The starting design is a nanobody, a single antibody domain of 118 residues, set against an antibiotic biosynthesis monooxygenase from Burkholderiales. All structures and outcomes here come from computation, not experiment.

Target sequence: MIIEVTTLHIHPGQNQAFEAAITQAAQSFIAPFPGCLGYSIRRCIEERSQYVIEIRWKTLEDHMEGFRKSKVFTAWRAAISEHFAQAPGTFHYECLEQYSA

Starting nanobody: QVQLVESGGGLVQAGGSLRLSCAASRSLASFGIVGWYRQAPGKQRELVADITRSGFTNYADSVKGRFTIARDNAKNTAYLQMNSLKPEDTAVYYCNAFKVSGGILDLWGQGTQVTVSS

A model of the two together, with the target as the first chain:
Amino acid sequence: MIIEVTTLHIHPGQNQAFEAAITQAAQSFIAPFPGCLGYSIRRCIEERSQYVIEIRWKTLEDHMEGFRKSKVFTAWRAAISEHFAQAPGTFHYECLEQYSA
Amino acid sequence: QVQLVESGGGLVQAGGSLRLSCAASRSLASFGIVGWYRQAPGKQRELVADITRSGFTNYADSVKGRFTIARDNAKNTAYLQMNSLKPEDTAVYYCNAFKVSGGILDLWGQGTQVTVSS
């Protein structure tokens, strides 16, 4: 399992429109995509225009060779990219430890 | 109806350059993403580059640093500047315009041949 962490920066004043767009787009394009194990969308408390989407993938290849090379990725970008103030930042992580209290 | 017409393909020596154009018959600005795909004989069509309405680009790894995509919404035209061409770049190149608003619309041009000789 690999975790994609994508940081998004949104134009000031577009928060509500972006939140609606990304929520719908994730349900339509991310959730059903082969290899997606789940996702979460988070709004930064300190910086109102900053968001993170975390996507759990079965493998790195499901994201990089599957999703990112598909027309579904094109649809995903078409749905949300007009809100971006700058290019998204994306990194992938392996889980070393997971604890729940 | 929006139609896409590619131009600028042809035969070029390895190391050379070509500039592809994609003319849209109506407003290109209504499309959130415009891009170029290519298909070599016996291979699947693959993304080369695309660009959002706001100007954010995406490139295939095999063309990064050599190809540049641009769109001119005022002229209803998208461009692919192809530099340092290699024989492996030989393919039919297709313009694509894509939008999600008001329903998915996925438009393709007829293609233009690019042939890179060694």

Residues are numbered sequentially along each chain, not by an antibody scheme. The nanobody's binding loops, CDR1 to CDR3, cover a helical stretch of the target and an adjoining loop. Ile33 of CDR1 rests on target Thr74, Arg77 and Ala78. In CDR2, Asp50 and Arg53 form salt bridges with target Arg77 and Glu82, while Phe56 lies against the target loop. In CDR3, Phe98 and Val100 sit on the helix, and Asn96 and Asp106 hold target Lys71.

Each mutant carries several nanobody swaps and is compared with the baseline, the best design so far.

## Mutant 1: p.Phe98Tyr/p.Asp106Glu

Phe98 covers target Thr74, Ala75 and Ala78, and Asp106 pairs with target Lys71. The mutant comes out far behind in the prediction, with no reliable placement on the target. Both swaps look conservative, but an added hydroxyl or a longer acid may be too much for a close fit.

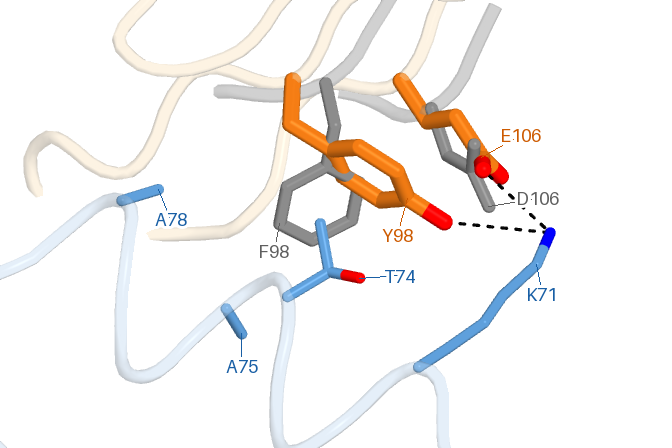
p.Phe98Tyr/p.Asp106Glu near target Lys71, Thr74, Ala75 and Ala78, with old side chains gray, new ones orange and target residues blue. In every panel, a dashed line is a polar contact in that particular model; the description keeps to bonds found in a majority of the models.

## Mutant 2: p.Arg53Lys/p.Phe56Tyr

Arg53 bridges to target Glu82, and Phe56 nestles against target Phe84, Gln86 and Ala87. Changing them is predicted to diminish binding sharply, and the docking becomes uncertain. Lysine keeps the positive charge, so tyrosine's hydroxyl is a suspect, though the effects cannot be separated.

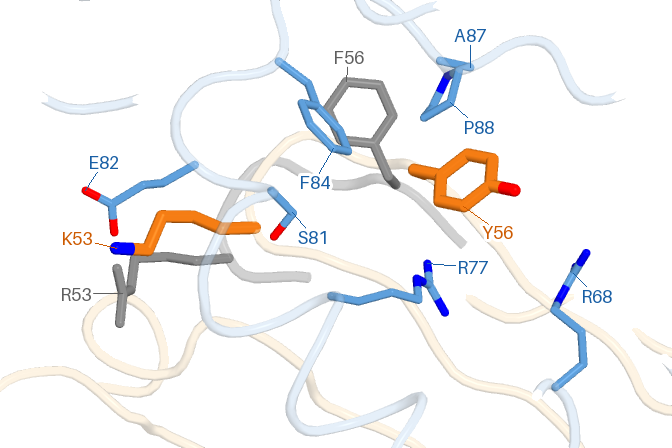
p.Arg53Lys/p.Phe56Tyr with target residues including Glu82, Phe84 and Ala87.

## Mutant 3: p.Ile33Val/p.Asn58Leu

Ile33 sits on target Thr74, Arg77 and Ala78, while Asn58 only grazes target Arg68, Phe73 and Arg77. This mutant ranks higher and becomes the baseline.

Val33 keeps the same partners with one carbon fewer, and Leu58 now leans on Arg77. An arginine's stem is hydrocarbon, so leucine may suit it better than a polar amide does, although the trim at 33 could also contribute.

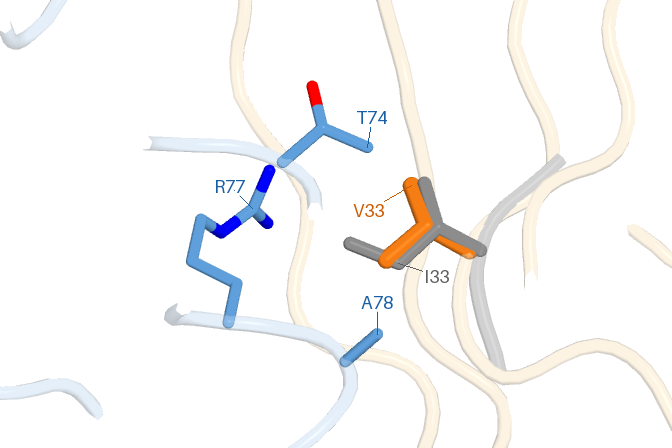
p.Ile33Val against target Thr74, Arg77 and Ala78.

## Mutant 4: p.Phe56Asn/p.Leu58Phe/p.Asn96Phe

Phe56 lies on the target loop, Leu58 rests on target Arg77, and Asn96 hydrogen-bonds to target Lys71. The mutant ranks far lower, without a dependable bound structure. It gives up both a broad nonpolar surface and a hydrogen-bond acceptor, either of which could matter.

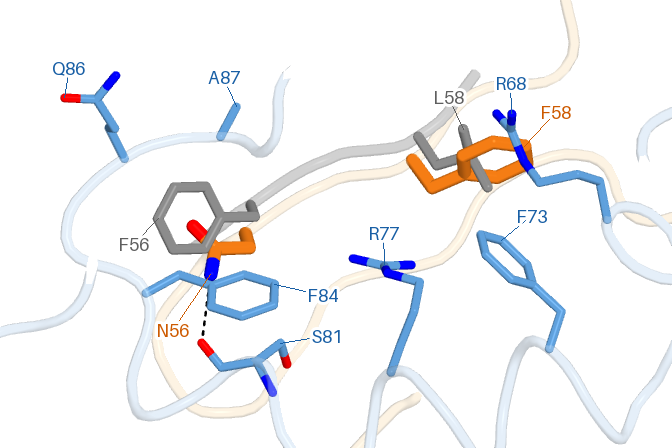
p.Phe56Asn/p.Leu58Phe with target residues including Phe73, Arg77, Phe84 and Gln86.

## Mutant 5: p.Arg53Pro/p.Asp106Tyr

Arg53 and Asp106 form salt bridges with target Glu82 and Lys71, respectively. Predicted binding drops steeply, and no convincing complex emerges. Neither replacement is charged, and proline also constrains the CDR2 backbone, so lost charge pairing and a distorted loop are both plausible causes.

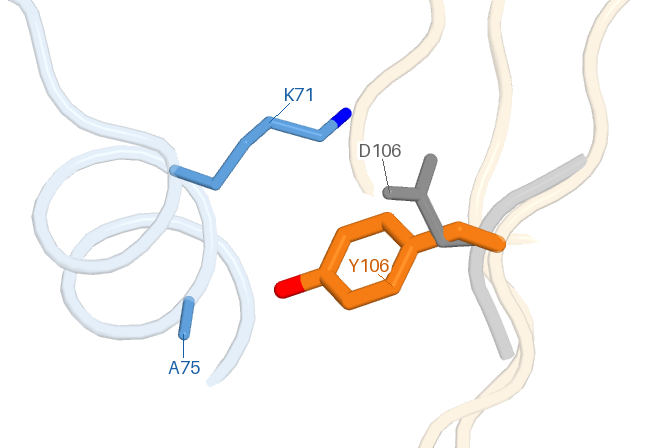
p.Asp106Tyr laid onto the earlier design's pose, near target Lys71 and Ala75.

## Mutant 6: p.Thr57Tyr/p.Val100Phe

Thr57 brushes target Arg77, and in this baseline Val100 touches target Phe29, Ala75 and Ala78. The pair comes out behind in the prediction.

Tyr57 still only brushes Arg77. Phe100 trades Ala75 for target Ala79, and the nanobody's Val33 loses its packing on Arg77. The larger ring may nudge the nanobody out of its seat.

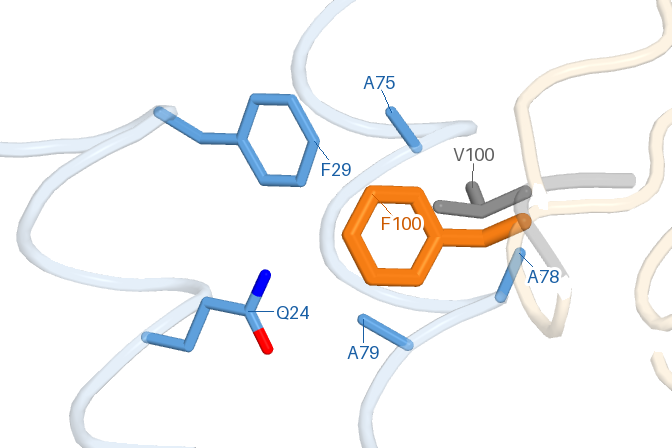
p.Val100Phe among target residues including Phe29, Ala75, Ala78 and Ala79.

## Mutant 7: p.Thr52Asp/p.Leu58Ala/p.Asp106Gln

Thr52 rests against target Ser81, Leu58 against target Arg77, and Asp106 pairs with target Lys71. The result ranks much lower, and its position on the target is unresolved. Glutamine cannot form the salt bridge, alanine offers little packing, and Asp52 brings negative charge near target Glu82. Any of these might be responsible.

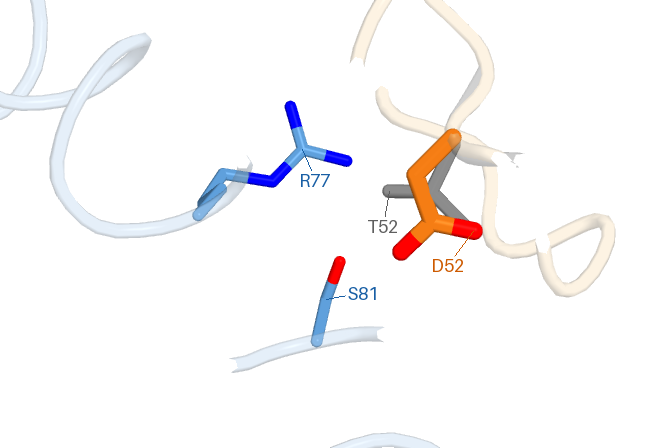
p.Thr52Asp laid onto the earlier design's pose, beside target Arg77 and Ser81.

## Mutant 8: p.Thr52Tyr/p.Asn96Gly

Thr52 contacts target Ser81, while Asn96 accepts a hydrogen bond from target Lys71. These swaps are predicted to diminish binding greatly, leaving no trustworthy arrangement. Tyrosine may crowd the helix, and glycine has no side chain to offer the lysine.

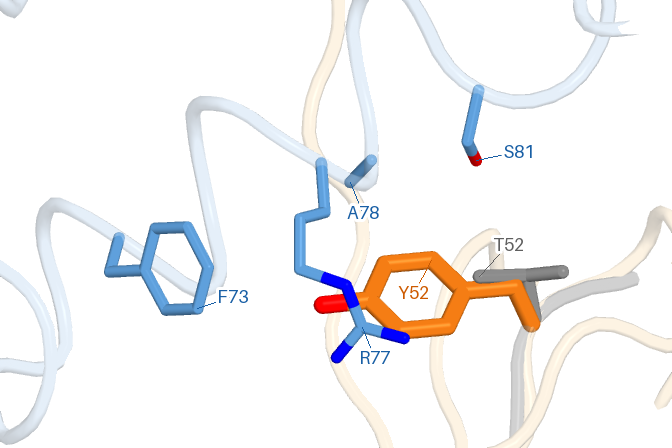
p.Thr52Tyr near target Phe73, Arg77, Ala78 and Ser81.

## Mutant 9: p.Arg53Tyr/p.Ser54Gly/p.Phe56Met

In CDR2, Arg53 pairs with target Glu82, Ser54 skims target Ser81 and Glu82, and Phe56 covers the target loop. The mutant falls far behind in the prediction and finds no well-defined fit. Losing the charge and the flat ring seems a likelier cause than losing serine's faint contact.

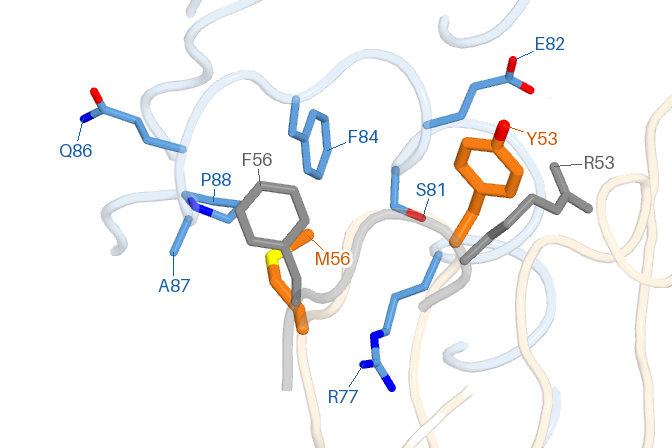
p.Arg53Tyr/p.Phe56Met with target residues including Glu82, Phe84, Gln86 and Ala87.

## Mutant 10: p.Arg53Lys/p.Phe98Leu/p.Leu105Val

Arg53 bridges to target Glu82, Phe98 spans target Lys71, Thr74, Ala75 and Ala78, and Leu105 has no consistent partner. Together the swaps are predicted to boost binding, and all carry forward into the new baseline.

Lys53 keeps the salt bridge, Leu98 keeps Thr74, Ala75 and Ala78, and Val105 stays off the target. Elsewhere on the nanobody, framework Tyr37 now meets Lys71 and Ile104 reaches target Phe29. A smaller residue at 98 may let its neighbors settle closer, though no swap is isolated. Lys53 is evidently tolerated here, adding to the suspicion on Tyr56 in mutant 2.

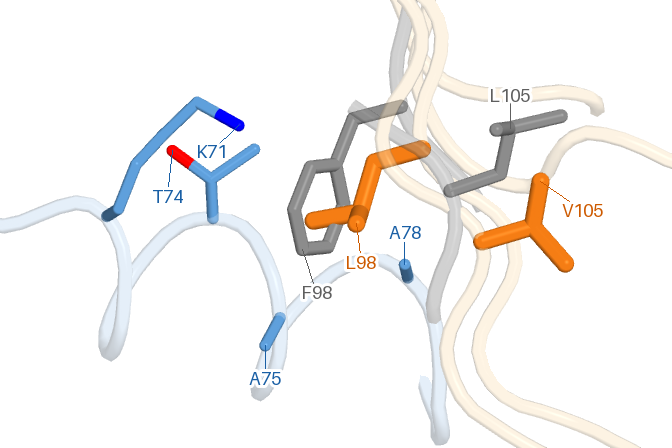
p.Phe98Leu/p.Leu105Val with target Lys71, Thr74, Ala75 and Ala78.

## Mutant 11: p.Phe56Pro/p.Asn96Asp

Phe56 lies on target Phe84, Gln86 and Ala87, and Asn96 hydrogen-bonds to target Lys71. This combination ranks far below the baseline.

Asp96 gains a salt bridge to Lys71 and Val100 picks up target Ala78, but Pro56 has no lasting contact. The nanobody also loses Lys53's bridge to Glu82, Val33's packing on Arg77 and Tyr37's on Lys71. A new charge pair apparently cannot make up for a loosened CDR2.

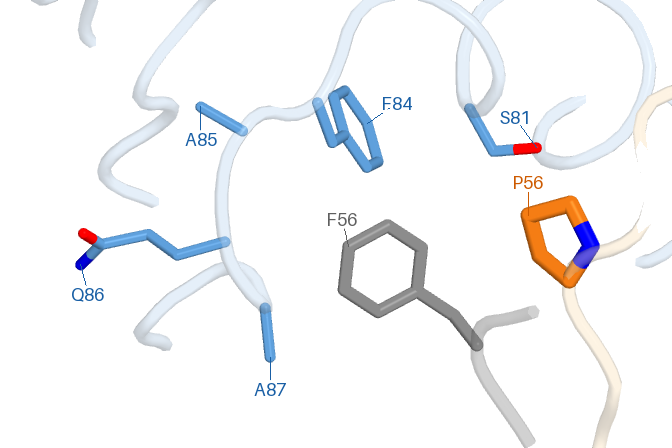
p.Phe56Pro beside target Ser81, Phe84, Ala85, Gln86 and Ala87.

## Mutant 12: p.Val33Thr/p.Asn96Met

Val33 sits on target Thr74, Arg77 and Ala78, while Asn96 holds target Lys71. The mutant comes out far behind in the prediction, with its docking in doubt. Threonine has valine's shape but puts a hydroxyl into a packed spot, and methionine is a poor hydrogen-bond partner. Either mismatch could be costly.

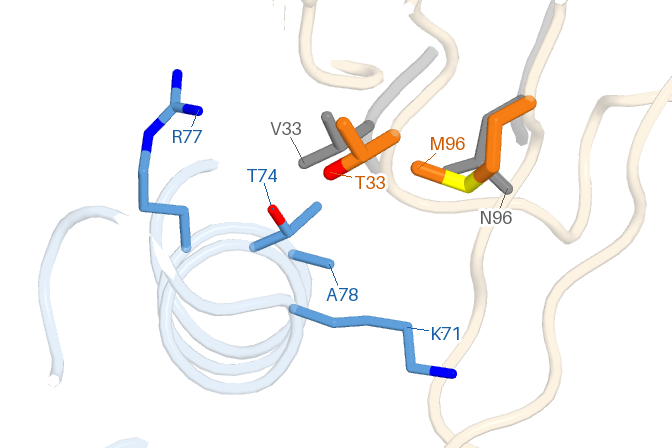
p.Val33Thr/p.Asn96Met with target Lys71, Thr74, Arg77 and Ala78.

## Mutant 13: p.Ser54Lys/p.Leu58Asn/p.Leu98Phe

Ser54 skims target Ser81 and Glu82, Leu58 now rests on target Phe73 and Arg77, and Leu98 covers target Thr74, Ala75 and Ala78. The swaps are predicted to diminish binding substantially.

Lys54 leans on Glu82 and Phe56 gains a backbone hydrogen bond to Arg77, but Asn58 makes only glancing contact. Phe98 keeps leucine's partners, yet the contacts of Tyr37 with Lys71 and Ile104 with Phe29 vanish. Both had arrived alongside Leu98, supporting the idea that leucine leaves room for them.

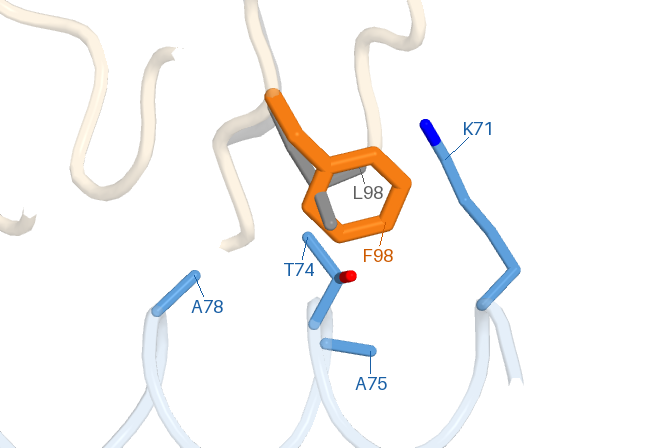
p.Leu98Phe over target Lys71, Thr74, Ala75 and Ala78.

## Mutant 14: p.Gly32Ala/p.Leu58Asn

Gly32 of CDR1 hovers by target Ala78, and Leu58 lies against target Phe73 and Arg77. The mutant ranks much lower.

Ala32 and Val100 now pack on Ala78, and hydrogen bonds link Tyr37 to target Thr74 and Phe56 to Arg77 through backbone. However, Asn58 again hardly reaches the target, Lys53 loses its bridge to Glu82, and Ile104 leaves Phe29. The weakened packing at 58 is a likely factor, and the added methyl at 32 may disturb the seating.

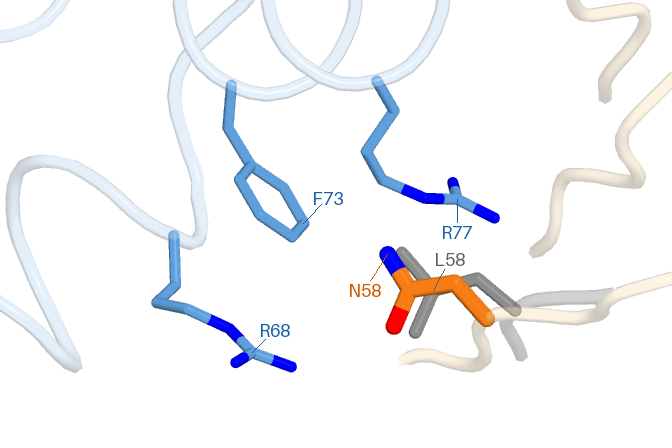
p.Leu58Asn near target Arg68, Phe73 and Arg77.

## Mutant 15: p.Phe56Tyr/p.Ile104Leu

Phe56 contacts target Phe84, Gln86 and Ala87, while Ile104 touches target Phe29. The prediction puts this mutant far behind.

Tyr56 retains only Gln86, and Leu104 slips off the target, although Ser54 gains a hydrogen bond to the backbone of target Ser81. Packing thins at both ends of the site, suggesting that exact shape matters even between similar side chains.

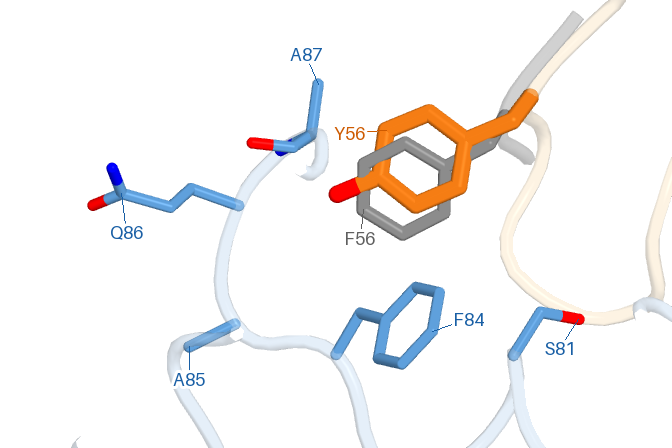
p.Phe56Tyr beside target Ser81, Phe84, Ala85, Gln86 and Ala87.

## Mutant 16: p.Thr52Ser/p.Ser54Gly

Thr52 presses on target Ser81, and Ser54 lightly touches target Ser81 and Glu82. This mutant comes out ahead in the prediction and takes over as the baseline.

Ser52 only grazes Ser81, and Gly54 makes no steady contact, so the contacts do not explain the gain. Smaller residues may ease crowding or let the CDR2 turn relax. Gly54 also appeared in mutant 9, which points to the other swaps there.

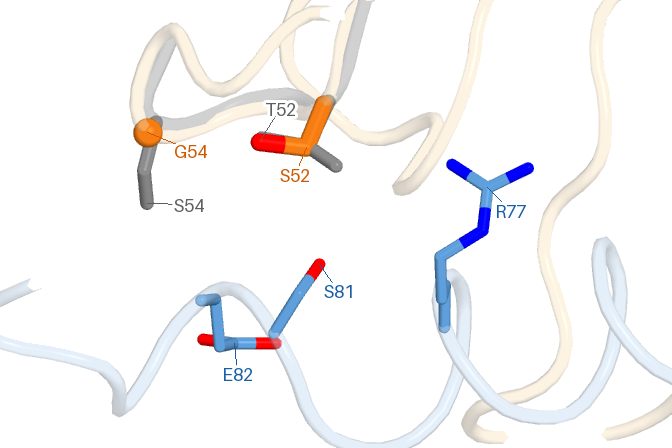
p.Thr52Ser/p.Ser54Gly near target Arg77, Ser81 and Glu82.

## Mutant 17: p.Gly32Leu/p.Ile104Val

Gly32 just reaches target Ala78 and Ser81, and Ile104 rests on target Phe29. The mutant ranks far lower, and the baseline stands.

The nanobody shifts on the target. Leu32 packs on target Ala75 and Ala78, Val104 on target Phe29, Lys71, Val72 and Ala75, and Leu98 gains Lys71. Meanwhile Val33 loses Arg77 and Ala78, and Tyr37 loses Lys71. Bulk at 32 may act as a wedge, creating local contacts at the expense of the central fit.

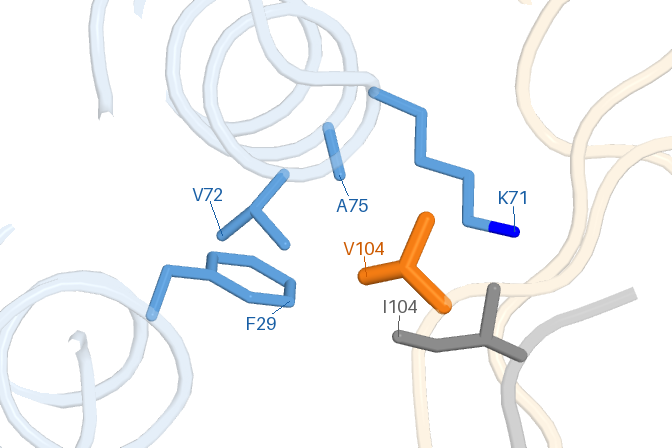
p.Ile104Val with the old binder laid onto the new pose, near target Phe29, Lys71, Val72 and Ala75.

## What the predictions favor

The best design overall is mutant 16, which ranks far above the start and has a confidently predicted interface. It carries p.Ile33Val/p.Thr52Ser/p.Arg53Lys/p.Ser54Gly/p.Asn58Leu/p.Phe98Leu/p.Leu105Val.

Final nanobody: QVQLVESGGGLVQAGGSLRLSCAASRSLASFGVVGWYRQAPGKQRELVADISKGGFTLYADSVKGRFTIARDNAKNTAYLQMNSLKPEDTAVYYCNALKVSGGIVDLWGQGTQVTVSS

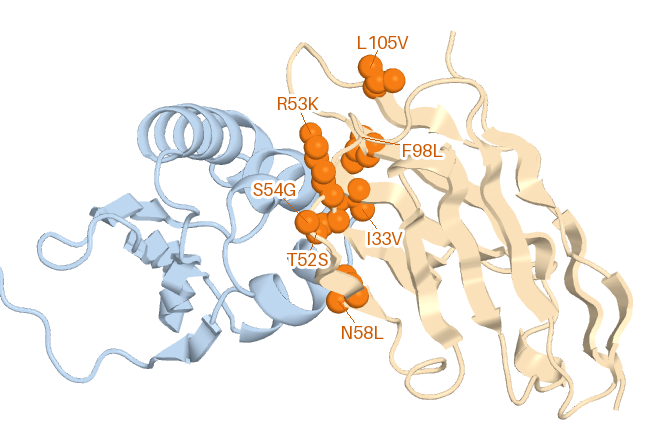
The final complex, with the target pale blue, the nanobody pale orange and side chains that differ from the start as orange spheres.

Because swaps always came in groups, preferences at single positions are inferences. Over the target's alanine-rich helix, the predictions favor compact nonpolar side chains: Val33 and Leu98 on Thr74 and Ala78, with Val100 and Ile104 reaching target Phe29. On the target loop they favor Phe56, since every mutant replacing it ranks far lower. Leucine appears to suit position 58, near target Phe73 and Arg77, although it is not among the final model's main contacts.

The target's charges call for matched partners. Its Lys71 is held by the nanobody's Asn96, Asp106 and Tyr37, and its Arg77 pairs with Asp50, a position never varied. Position 53 favors a positive residue beside target Glu82, though in the final model Lys53 packs against it without a salt bridge.

The predictions favor keeping nanobody positions 32, 52 and 54 small. They argue against aromatic rings at 98 and 100, polar replacements at 33 and 58, and giving up Phe56 or the partners of Lys71. Above all, they discourage adding a local contact at the cost of those that already seat the nanobody along the helix.